# Side-chain requirements of a minibinder against a VRR-NUC domain-containing protein

The starting design was a helical minibinder of 86 residues, modelled against a VRR-NUC domain-containing protein.

Starting design: DKEMERAASKFSKQFYSKLIKVIRALRGKLPSEKTFKRLVRWAKELKKATTPEQFALWAAKIHRILYKLKGVDAEKIFDDIAFSLD

Target: MKGEAGLQSSCIEWFNLQFPKLKLLLFAVPNGGRRNKIEAANLKRQGVRAGVADLILLFPKGGHGSLCIEMKYKKGTQQDSQKDWQRVAEAAGNKYVVCRSLNEFMKEVKNYLGIER

A model of the two together, with the target as the first chain:
């Protein structure tokens, strides 16, 4: 699989191999697809919000409650809802990063967890 | 999913078993007995977690208190616990 979904899958695979003890704490947020209108409506009623980060690492570090990660492929940019959500998430004490490659994801996760190398 | 809930519960109980020992060892460094009792109460809630979200709620509350205390290295405490789990 190519594109953003393929990049995200590679990042998750890397994380699970590198930090197997934290595997349960990194997960994808189901944001609801436009093609699945009924499912999207049900998810919204269950509290799913537009613009939420693609991945969340639920481990507190560096004075932050979690690391929120938006995955972008190549030319992708943050939408207004994503910028709004970022502002709220950061104000609530979380760290938010945008990653465009496996290498960027690896660096941001290692930096967040305070792990050299 | 019930398998995910079992895994999250197991992880949370293992984390709790090490975390509670650290909290008890820190008692003399805490600013008050009220703070100690609060940390113990929150750790017991963490023990009950059956989802990653429930674990994270209590873990973040505990971490935030410890992170702001002088003489307490919340980063090392959480790292040592997380990477020592079986």
């Amino acid at each position: 699989m190519k594109g953003e979904a393929g990049l995200q899958s590679s990042c998750i695979e890397w994380f699970n191999l590198q930090f197997p003890k934290l595997k349960l704490l990194l997960f994808a947020v189901p944001n609801g697809g436009r093609r699945n209108k009924i499912e999207a409506a049900n998810l919204k009623r269950q509290g799913v919000r537009a613009g939420v980060a693609d991945l969340i690492l639920l481990f507190p570090k560096g004075g932050h409650g979690s690391l929120c990660i938006e995955m972008k492929y190549k030319k992708g940019t943050q939408q207004d809802s994503q910028k709004d959500w970022q502002r709220v998430a950061e104000a609530a004490g979380n760290k938010y990063v945008v990653c465009r490659s496996l290498n960027e994801f690896m660096k941001e996760v290692k930096n967040y967890l305070g792990i050299e190398r | 999913d019930k398998e995910m809930e079992r895994a999250a519960s197991k992880f949370s109980k293992q984390f709790y078993s090490k975390l509670i020992k650290v909290i008890r060892a820190l008692r003399g460094k805490l600013p008050s007995e009220k703070t100690f009792k609060r940390l113990v109460r929150w750790a017991k809630e963490l023990k009950k977690a059956t989802t990653p979200e429930q674990f994270a709620l209590w873990a973040a509350k505990i971490h935030r208190i410890l992170y702001k205390l002088k003489g307490v290295d919340a980063e090392k405490i959480f790292d040592d616990i997380a990477f020592s789990l079986d």

Binder helix 1 lay against the target's helical Leu24 and Leu25. Helix 3 ran from target Leu25 past the strand residue Leu58 to the loop spanning Phe59 to Gly63. Helix 4 met the same loop, pairing acidic side chains with target Lys61, and extended to target Phe19 and Leu22.

All structures and binding effects described here were computed, and only experiments could confirm them. Each mutant was built on, and compared with, the best design so far, termed the reference.

## 1. Phe11→Tyr/Pro31→Ala

Phe11→Tyr/Pro31→Ala scored level with the starting design, which remained the reference. In helix 1, tyrosine kept the phenylalanine's contact with target Leu25 and also reached Leu24, suggesting that either aromatic ring suited these leucines. Binder position 31, in a loop, had no lasting contact with the target as either residue.

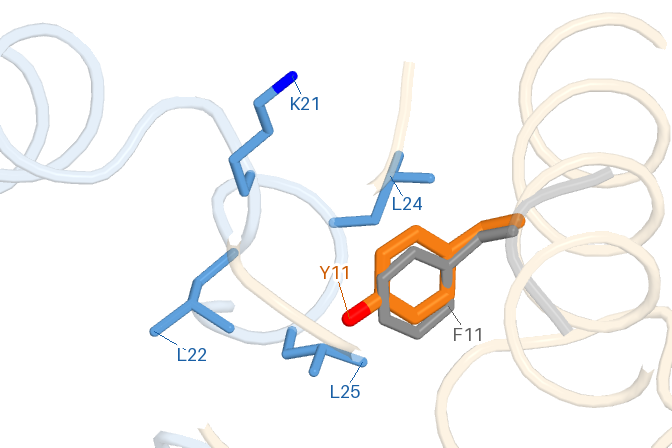
Phe11→Tyr is shown with the old side chain in gray, the new one in orange, and target Lys21, Leu22, Leu24 and Leu25 in blue. In every panel, a dashed line is a polar contact in that particular model; a bond that most other predictions lack is treated as absent in the text.

## 2. His63→Tyr/Tyr67→Phe

The His63→Tyr/Tyr67→Phe mutant was inferior by the score. In helix 3, His63 had rested against target Pro60 and Lys61, and Tyr67 against target Gly62 and Gly63. The mutant could not be placed reliably. Either the larger ring at 63 or the missing hydroxyl at 67 may have disturbed the fit to this loop.

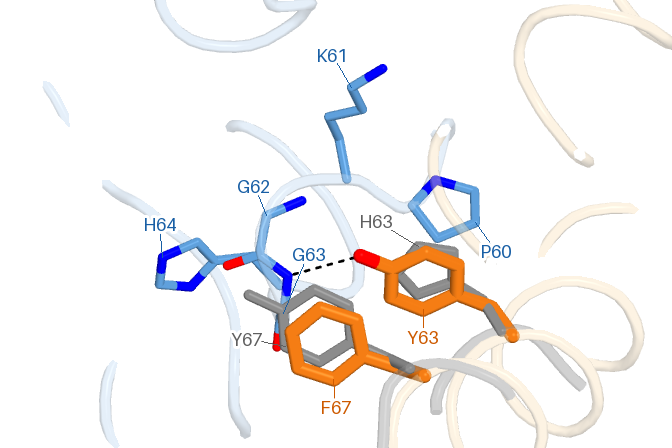
His63→Tyr/Tyr67→Phe is shown beside target residues Pro60 to His64.

## 3. Pro52→Met/Asp86→Ala

Pro52→Met/Asp86→Ala scored far below the reference. Binder Pro52, in helix 3, had only grazed target Leu24, Leu25 and Leu58, while the binder's terminal Asp86 had brushed target Lys21. No dependable binding mode emerged for the mutant. Such light contacts did not explain so large a loss, and neither mutation was tested alone.

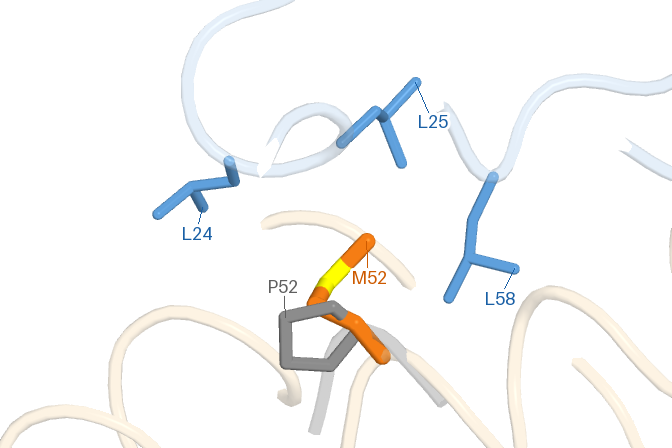
Pro52→Met is shown with target Leu24, Leu25 and Leu58.

## 4. Met4→Ser/Phe83→Trp

Met4→Ser/Phe83→Trp was predicted to be tolerated, but brought no gain and was not kept. Serine gave up the methionine's contact between helix 1 and target Leu24. In helix 4, tryptophan stayed on target Phe19, lost Leu22 and made a backbone hydrogen bond to Lys21. Binder Phe15 also came to rest on target Phe59, so gains may have offset losses.

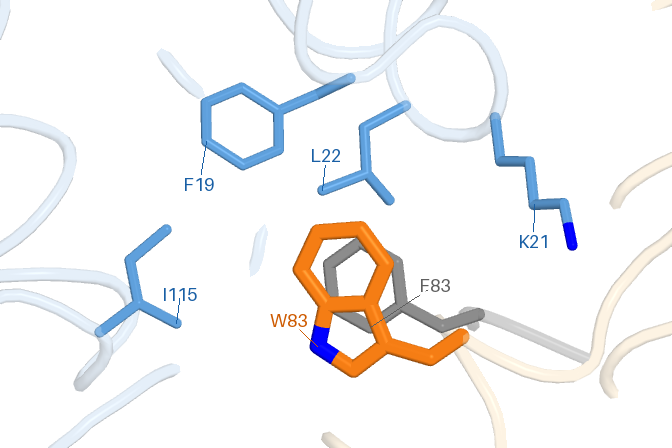
Phe83→Trp is shown with target Phe19, Lys21, Leu22 and Ile115.

## 5. Ala59→Arg

The prediction for Ala59→Arg was severely damaging. This helix 3 alanine had sat directly against target Pro60, and with arginine the binder's placement became uncertain. A space suited to a methyl group probably could not hold a long, charged side chain.

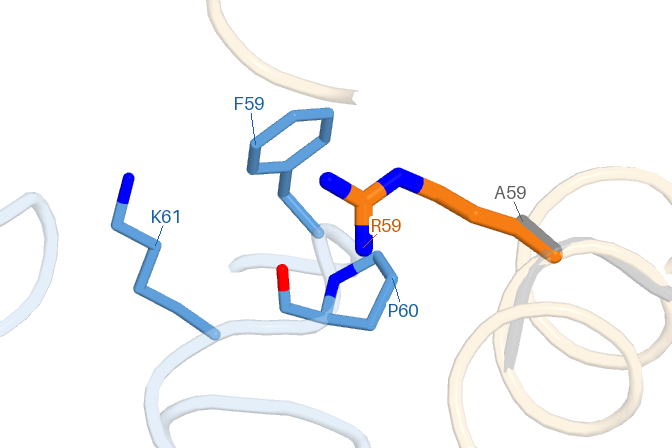
Ala59→Arg is laid onto the earlier design's pose, beside target Phe59, Pro60 and Lys61.

## 6. Glu53→Asp

Glu53→Asp left the score essentially unchanged, and the reference stood. The helix 3 glutamate had made only glancing contact with target Phe27 and Leu58, and aspartate skimmed Leu58 alone. Binder Met4 also lost its contact with target Leu24. Neither acid appeared to contribute much beside these nonpolar strand residues.

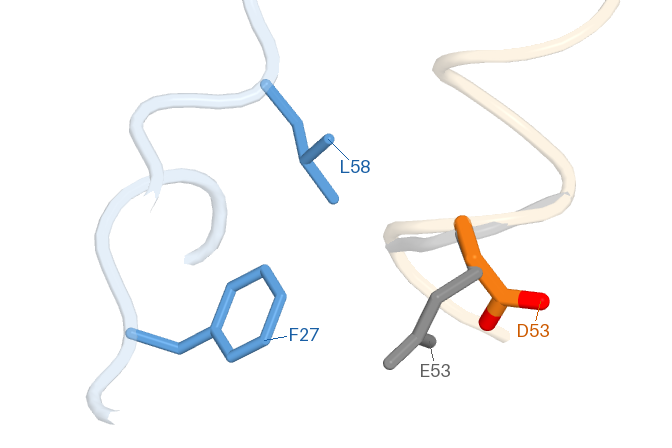
Glu53→Asp is shown with target Phe27 and Leu58.

## 7. Tyr67→Ser

With Tyr67→Ser, the design scored far below the reference. The tyrosine had covered target Gly62 and Gly63, and the mutant had no well-defined position on the target. Glycines leave their backbone exposed to a flat ring, a contact that serine was probably too small to replace.

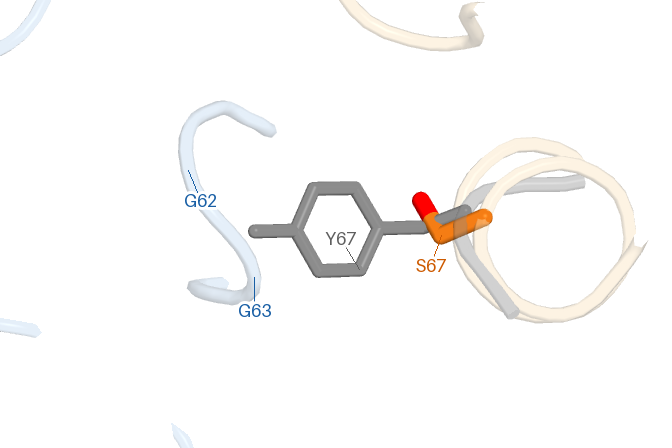
Tyr67→Ser is shown beside target Gly62 and Gly63.

## 8. Ala7→Ile/Phe78→Val

Ala7→Ile/Phe78→Val was predicted to be highly damaging. Ala7 in helix 1 had touched target Leu24, and Phe78 in helix 4 had lain against target Phe59 and Pro60. The mutant complex could not be modelled with confidence. Crowding at 7, loss of the ring at 78, or the lower helix propensity of β-branched residues could each have contributed.

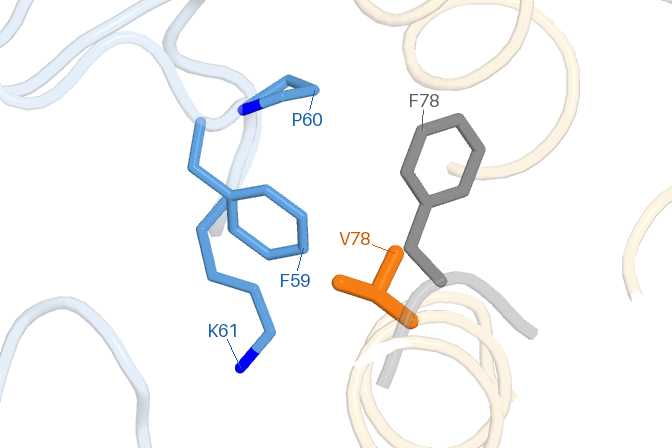
Phe78→Val is shown with target Phe59, Pro60 and Lys61.

## 9. Phe78→Tyr

Phe78→Tyr scored on a par with the reference and was not carried forward. Tyrosine preserved the contacts with target Phe59 and Pro60. This was consistent with a site that favored an aromatic ring and had room for a hydroxyl without benefiting from it.

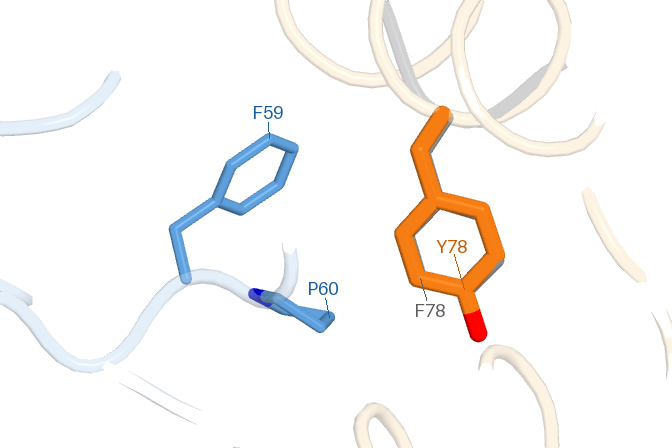
Phe78→Tyr is shown beside target Phe59 and Pro60.

## 10. Ala60→Ile

Ala60→Ile was inferior to the reference by the score. The alanine, in helix 3, had been just within reach of target Pro60 and Gly65, and the mutant could not be positioned reliably. Although that contact was light, the gap may have been too narrow for a branched side chain.

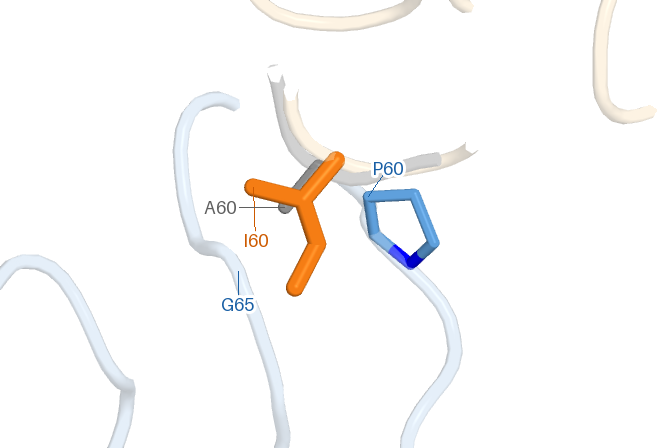
Ala60→Ile is shown with target Pro60 and Gly65.

## 11. Tyr67→Thr/Leu85→Asp

Together, Tyr67→Thr/Leu85→Asp scored below the reference. Threonine removed the ring that had covered target Gly62 and Gly63, while aspartate replaced a binder loop residue whose backbone had hydrogen-bonded to target Lys21. The resulting binding mode was uncertain. The loss agreed with that of Tyr67→Ser, although the part played by position 85 could not be separated.

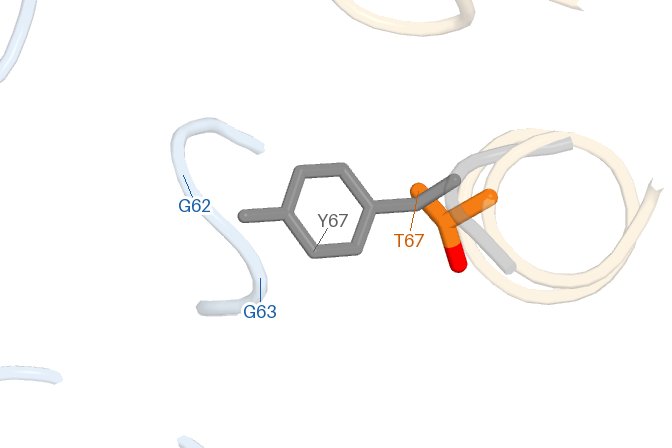
Tyr67→Thr is shown beside target Gly62 and Gly63.

## 12. Glu53→Phe

Glu53→Phe was predicted to be advantageous, and this mutant became the reference. Where glutamate had scarcely reached target Phe27 and Leu58, phenylalanine settled against both. The gain probably came from covering a hydrophobic strand surface that neither acidic side chain had matched.

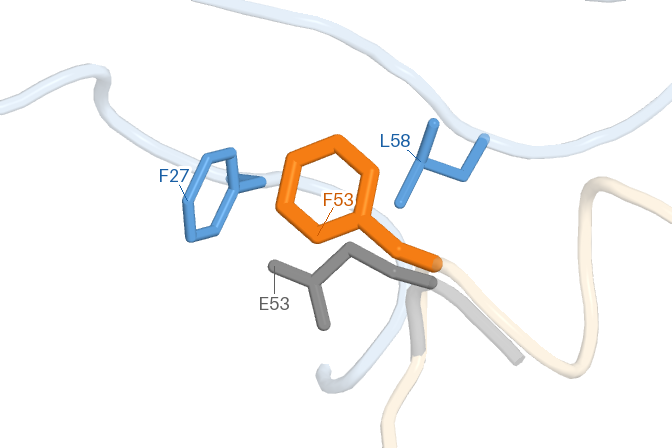
Glu53→Phe is shown with target Phe27 and Leu58.

## 13. Glu75→Asp

Glu75→Asp scored above the reference and was carried forward with binder Phe53. In helix 4, aspartate retained the contact with target Lys61 and the hydrogen bond to the backbone of Gly62, but lost the salt bridge to Lys61. The contacts alone did not explain the gain. A shorter, less flexible side chain may have made the hydrogen bond at a lower entropic cost.

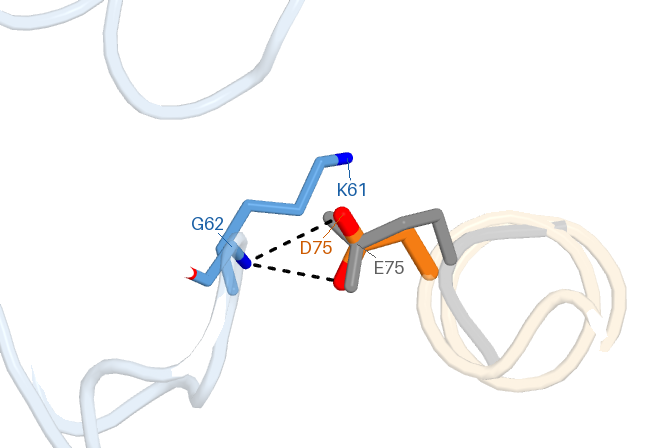
Glu75→Asp is shown beside target Lys61 and Gly62.

## 14. Tyr67→Gln

By the score, Tyr67→Gln was greatly inferior. Glutamine formed a hydrogen bond to the backbone of target Gly63, but did not reproduce the ring's packing across Gly62 and Gly63. Taken with the serine mutant, this suggested that broad surface contact mattered more here than a polar group.

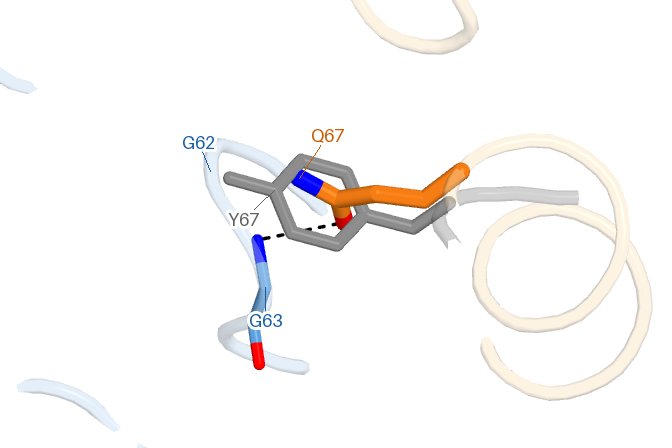
Tyr67→Gln is shown with target Gly62 and Gly63.

## 15. Phe53→Asn

Phe53→Asn was predicted to be damaging. Close packing against target Phe27 and Leu58 dwindled to marginal contact, much as with the original glutamate. Because asparagine is neutral, the advantage of phenylalanine probably lay in its large nonpolar surface and not simply in the removal of a charge.

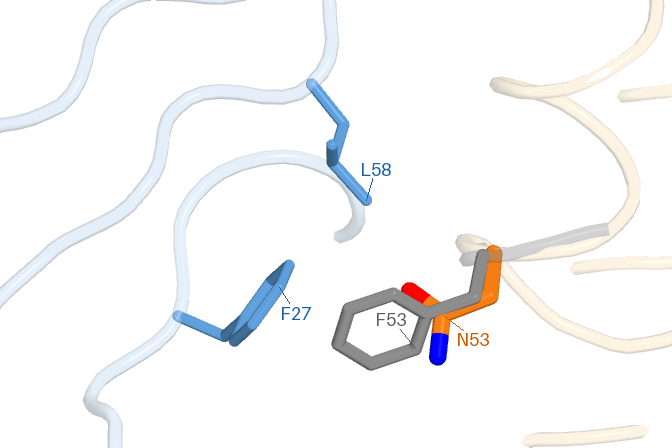
Phe53→Asn is shown beside target Phe27 and Leu58.

## 16. Asp79→Glu

The Asp79→Glu mutant scored below the reference. Both acids formed a salt bridge from helix 4 to target Lys61, so the contacts offered no explanation. The extra methylene may have made the pairing less favorable in geometry or flexibility.

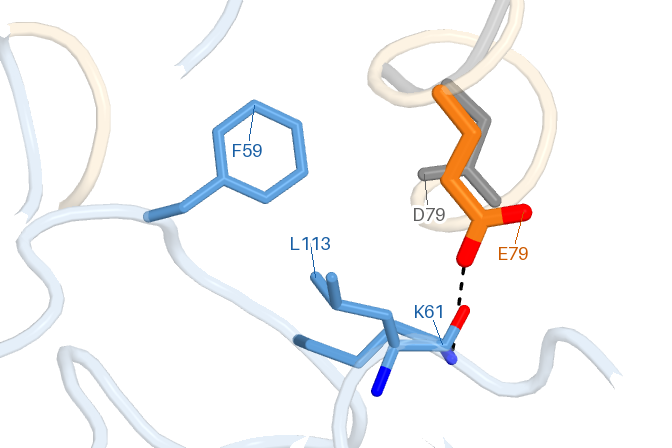
Asp79→Glu is shown with target Phe59, Lys61 and Leu113.

## 17. Ala60→Leu

Ala60→Leu was predicted to be strongly damaging. Like alanine, leucine only brushed target Pro60 and Gly65, so its bulk added no useful packing. Since leucine suits helices well, its loss alongside that of isoleucine pointed to a limit on size more than to helix propensity.

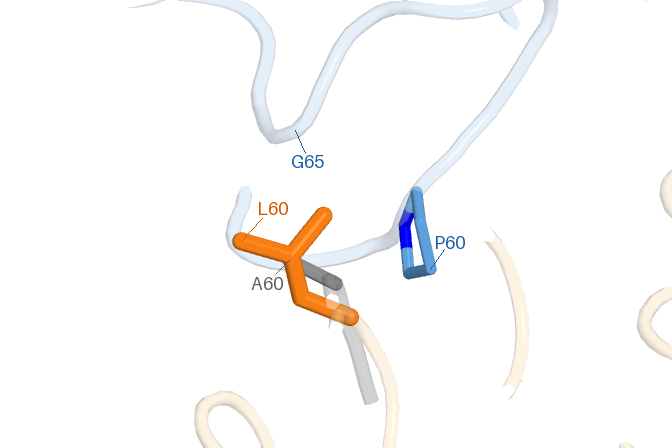
Ala60→Leu is shown beside target Pro60 and Gly65.

## 18. Ala8→Met/Ala56→Gly

Ala8→Met/Ala56→Gly was far superior by the score and became the reference. In helix 1, alanine had hardly reached target Leu24, whereas methionine lay against Leu25. In helix 3, glycine loosened the contact with target Leu58. Elsewhere, binder Phe11 gained contact with target Leu24, and binder Phe83 with target Lys21. Methionine may have filled spare space while glycine let the helices settle differently, but neither mutation could be credited alone.

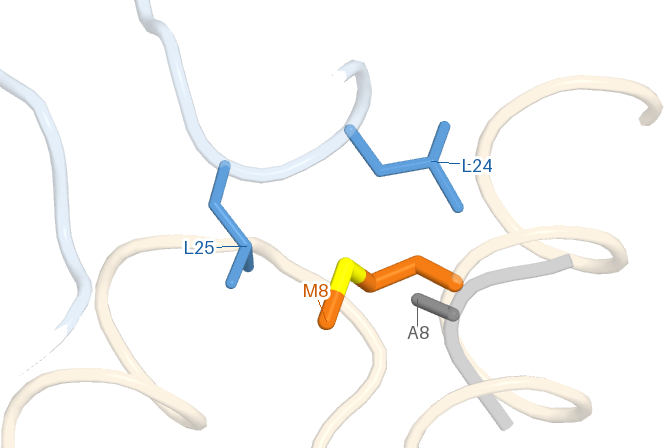
Ala8→Met is shown with target Leu24 and Leu25.

## The final design and the target's preferences

The best design of the series carried Ala8→Met/Glu53→Phe/Ala56→Gly/Glu75→Asp. It scored far above the starting design, and its interface was predicted with confidence.

Final design: DKEMERAMSKFSKQFYSKLIKVIRALRGKLPSEKTFKRLVRWAKELKKATTPFQFGLWAAKIHRILYKLKGVDADKIFDDIAFSLD

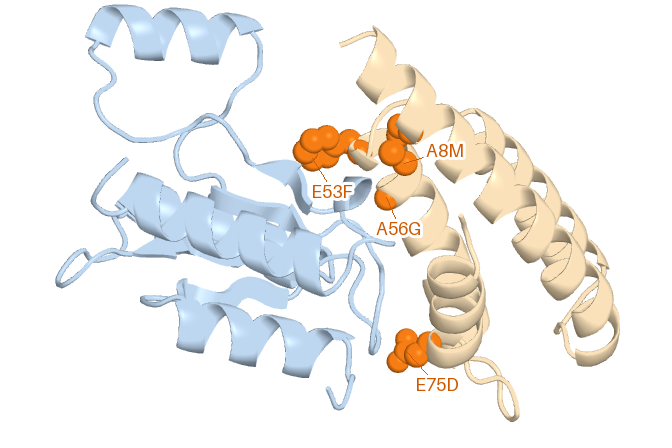
The final complex is shown with the target in pale blue, the binder in pale orange, and side chains that differ from the start as orange spheres.

The predictions favored broad hydrophobic coverage of the target. Binder Ala7, Met8, Phe11 and Phe55 covered the target's Leu24 and Leu25 patch, with tyrosine tolerated at 11 and Met8 favored in combination with Gly56. Binder Pro52 bridged target Leu25 and Leu58. At binder position 53, phenylalanine was preferred to the polar residues tried, and in the final model it met target Phe27, Ile56 and Leu58. Binder Phe83 lay against target Phe19, Lys21 and Leu22, beside the backbone hydrogen bond from binder Leu85 to target Lys21.

Along the target loop from Phe59 to Gly65, the favored binder combined rings with small residues. Its Tyr67 covered target Gly62 and Gly63, its His63 met target Pro60 and Lys61, and either phenylalanine or tyrosine at 78 suited target Phe59 and Pro60. Alanine was preferred at binder positions 59 and 60. Aspartate scored above glutamate at both 75, which hydrogen-bonded to the target backbone, and 79, which paired with target Lys61.

The clearest changes to avoid, according to the predictions, were added bulk at binder positions 59 and 60 and polar, non-aromatic replacements for the rings at 53 and 67. Mutations at binder positions 7, 52, 63, 85 and 86, and valine at 78, scored poorly only as members of pairs, so their individual effects remained unresolved.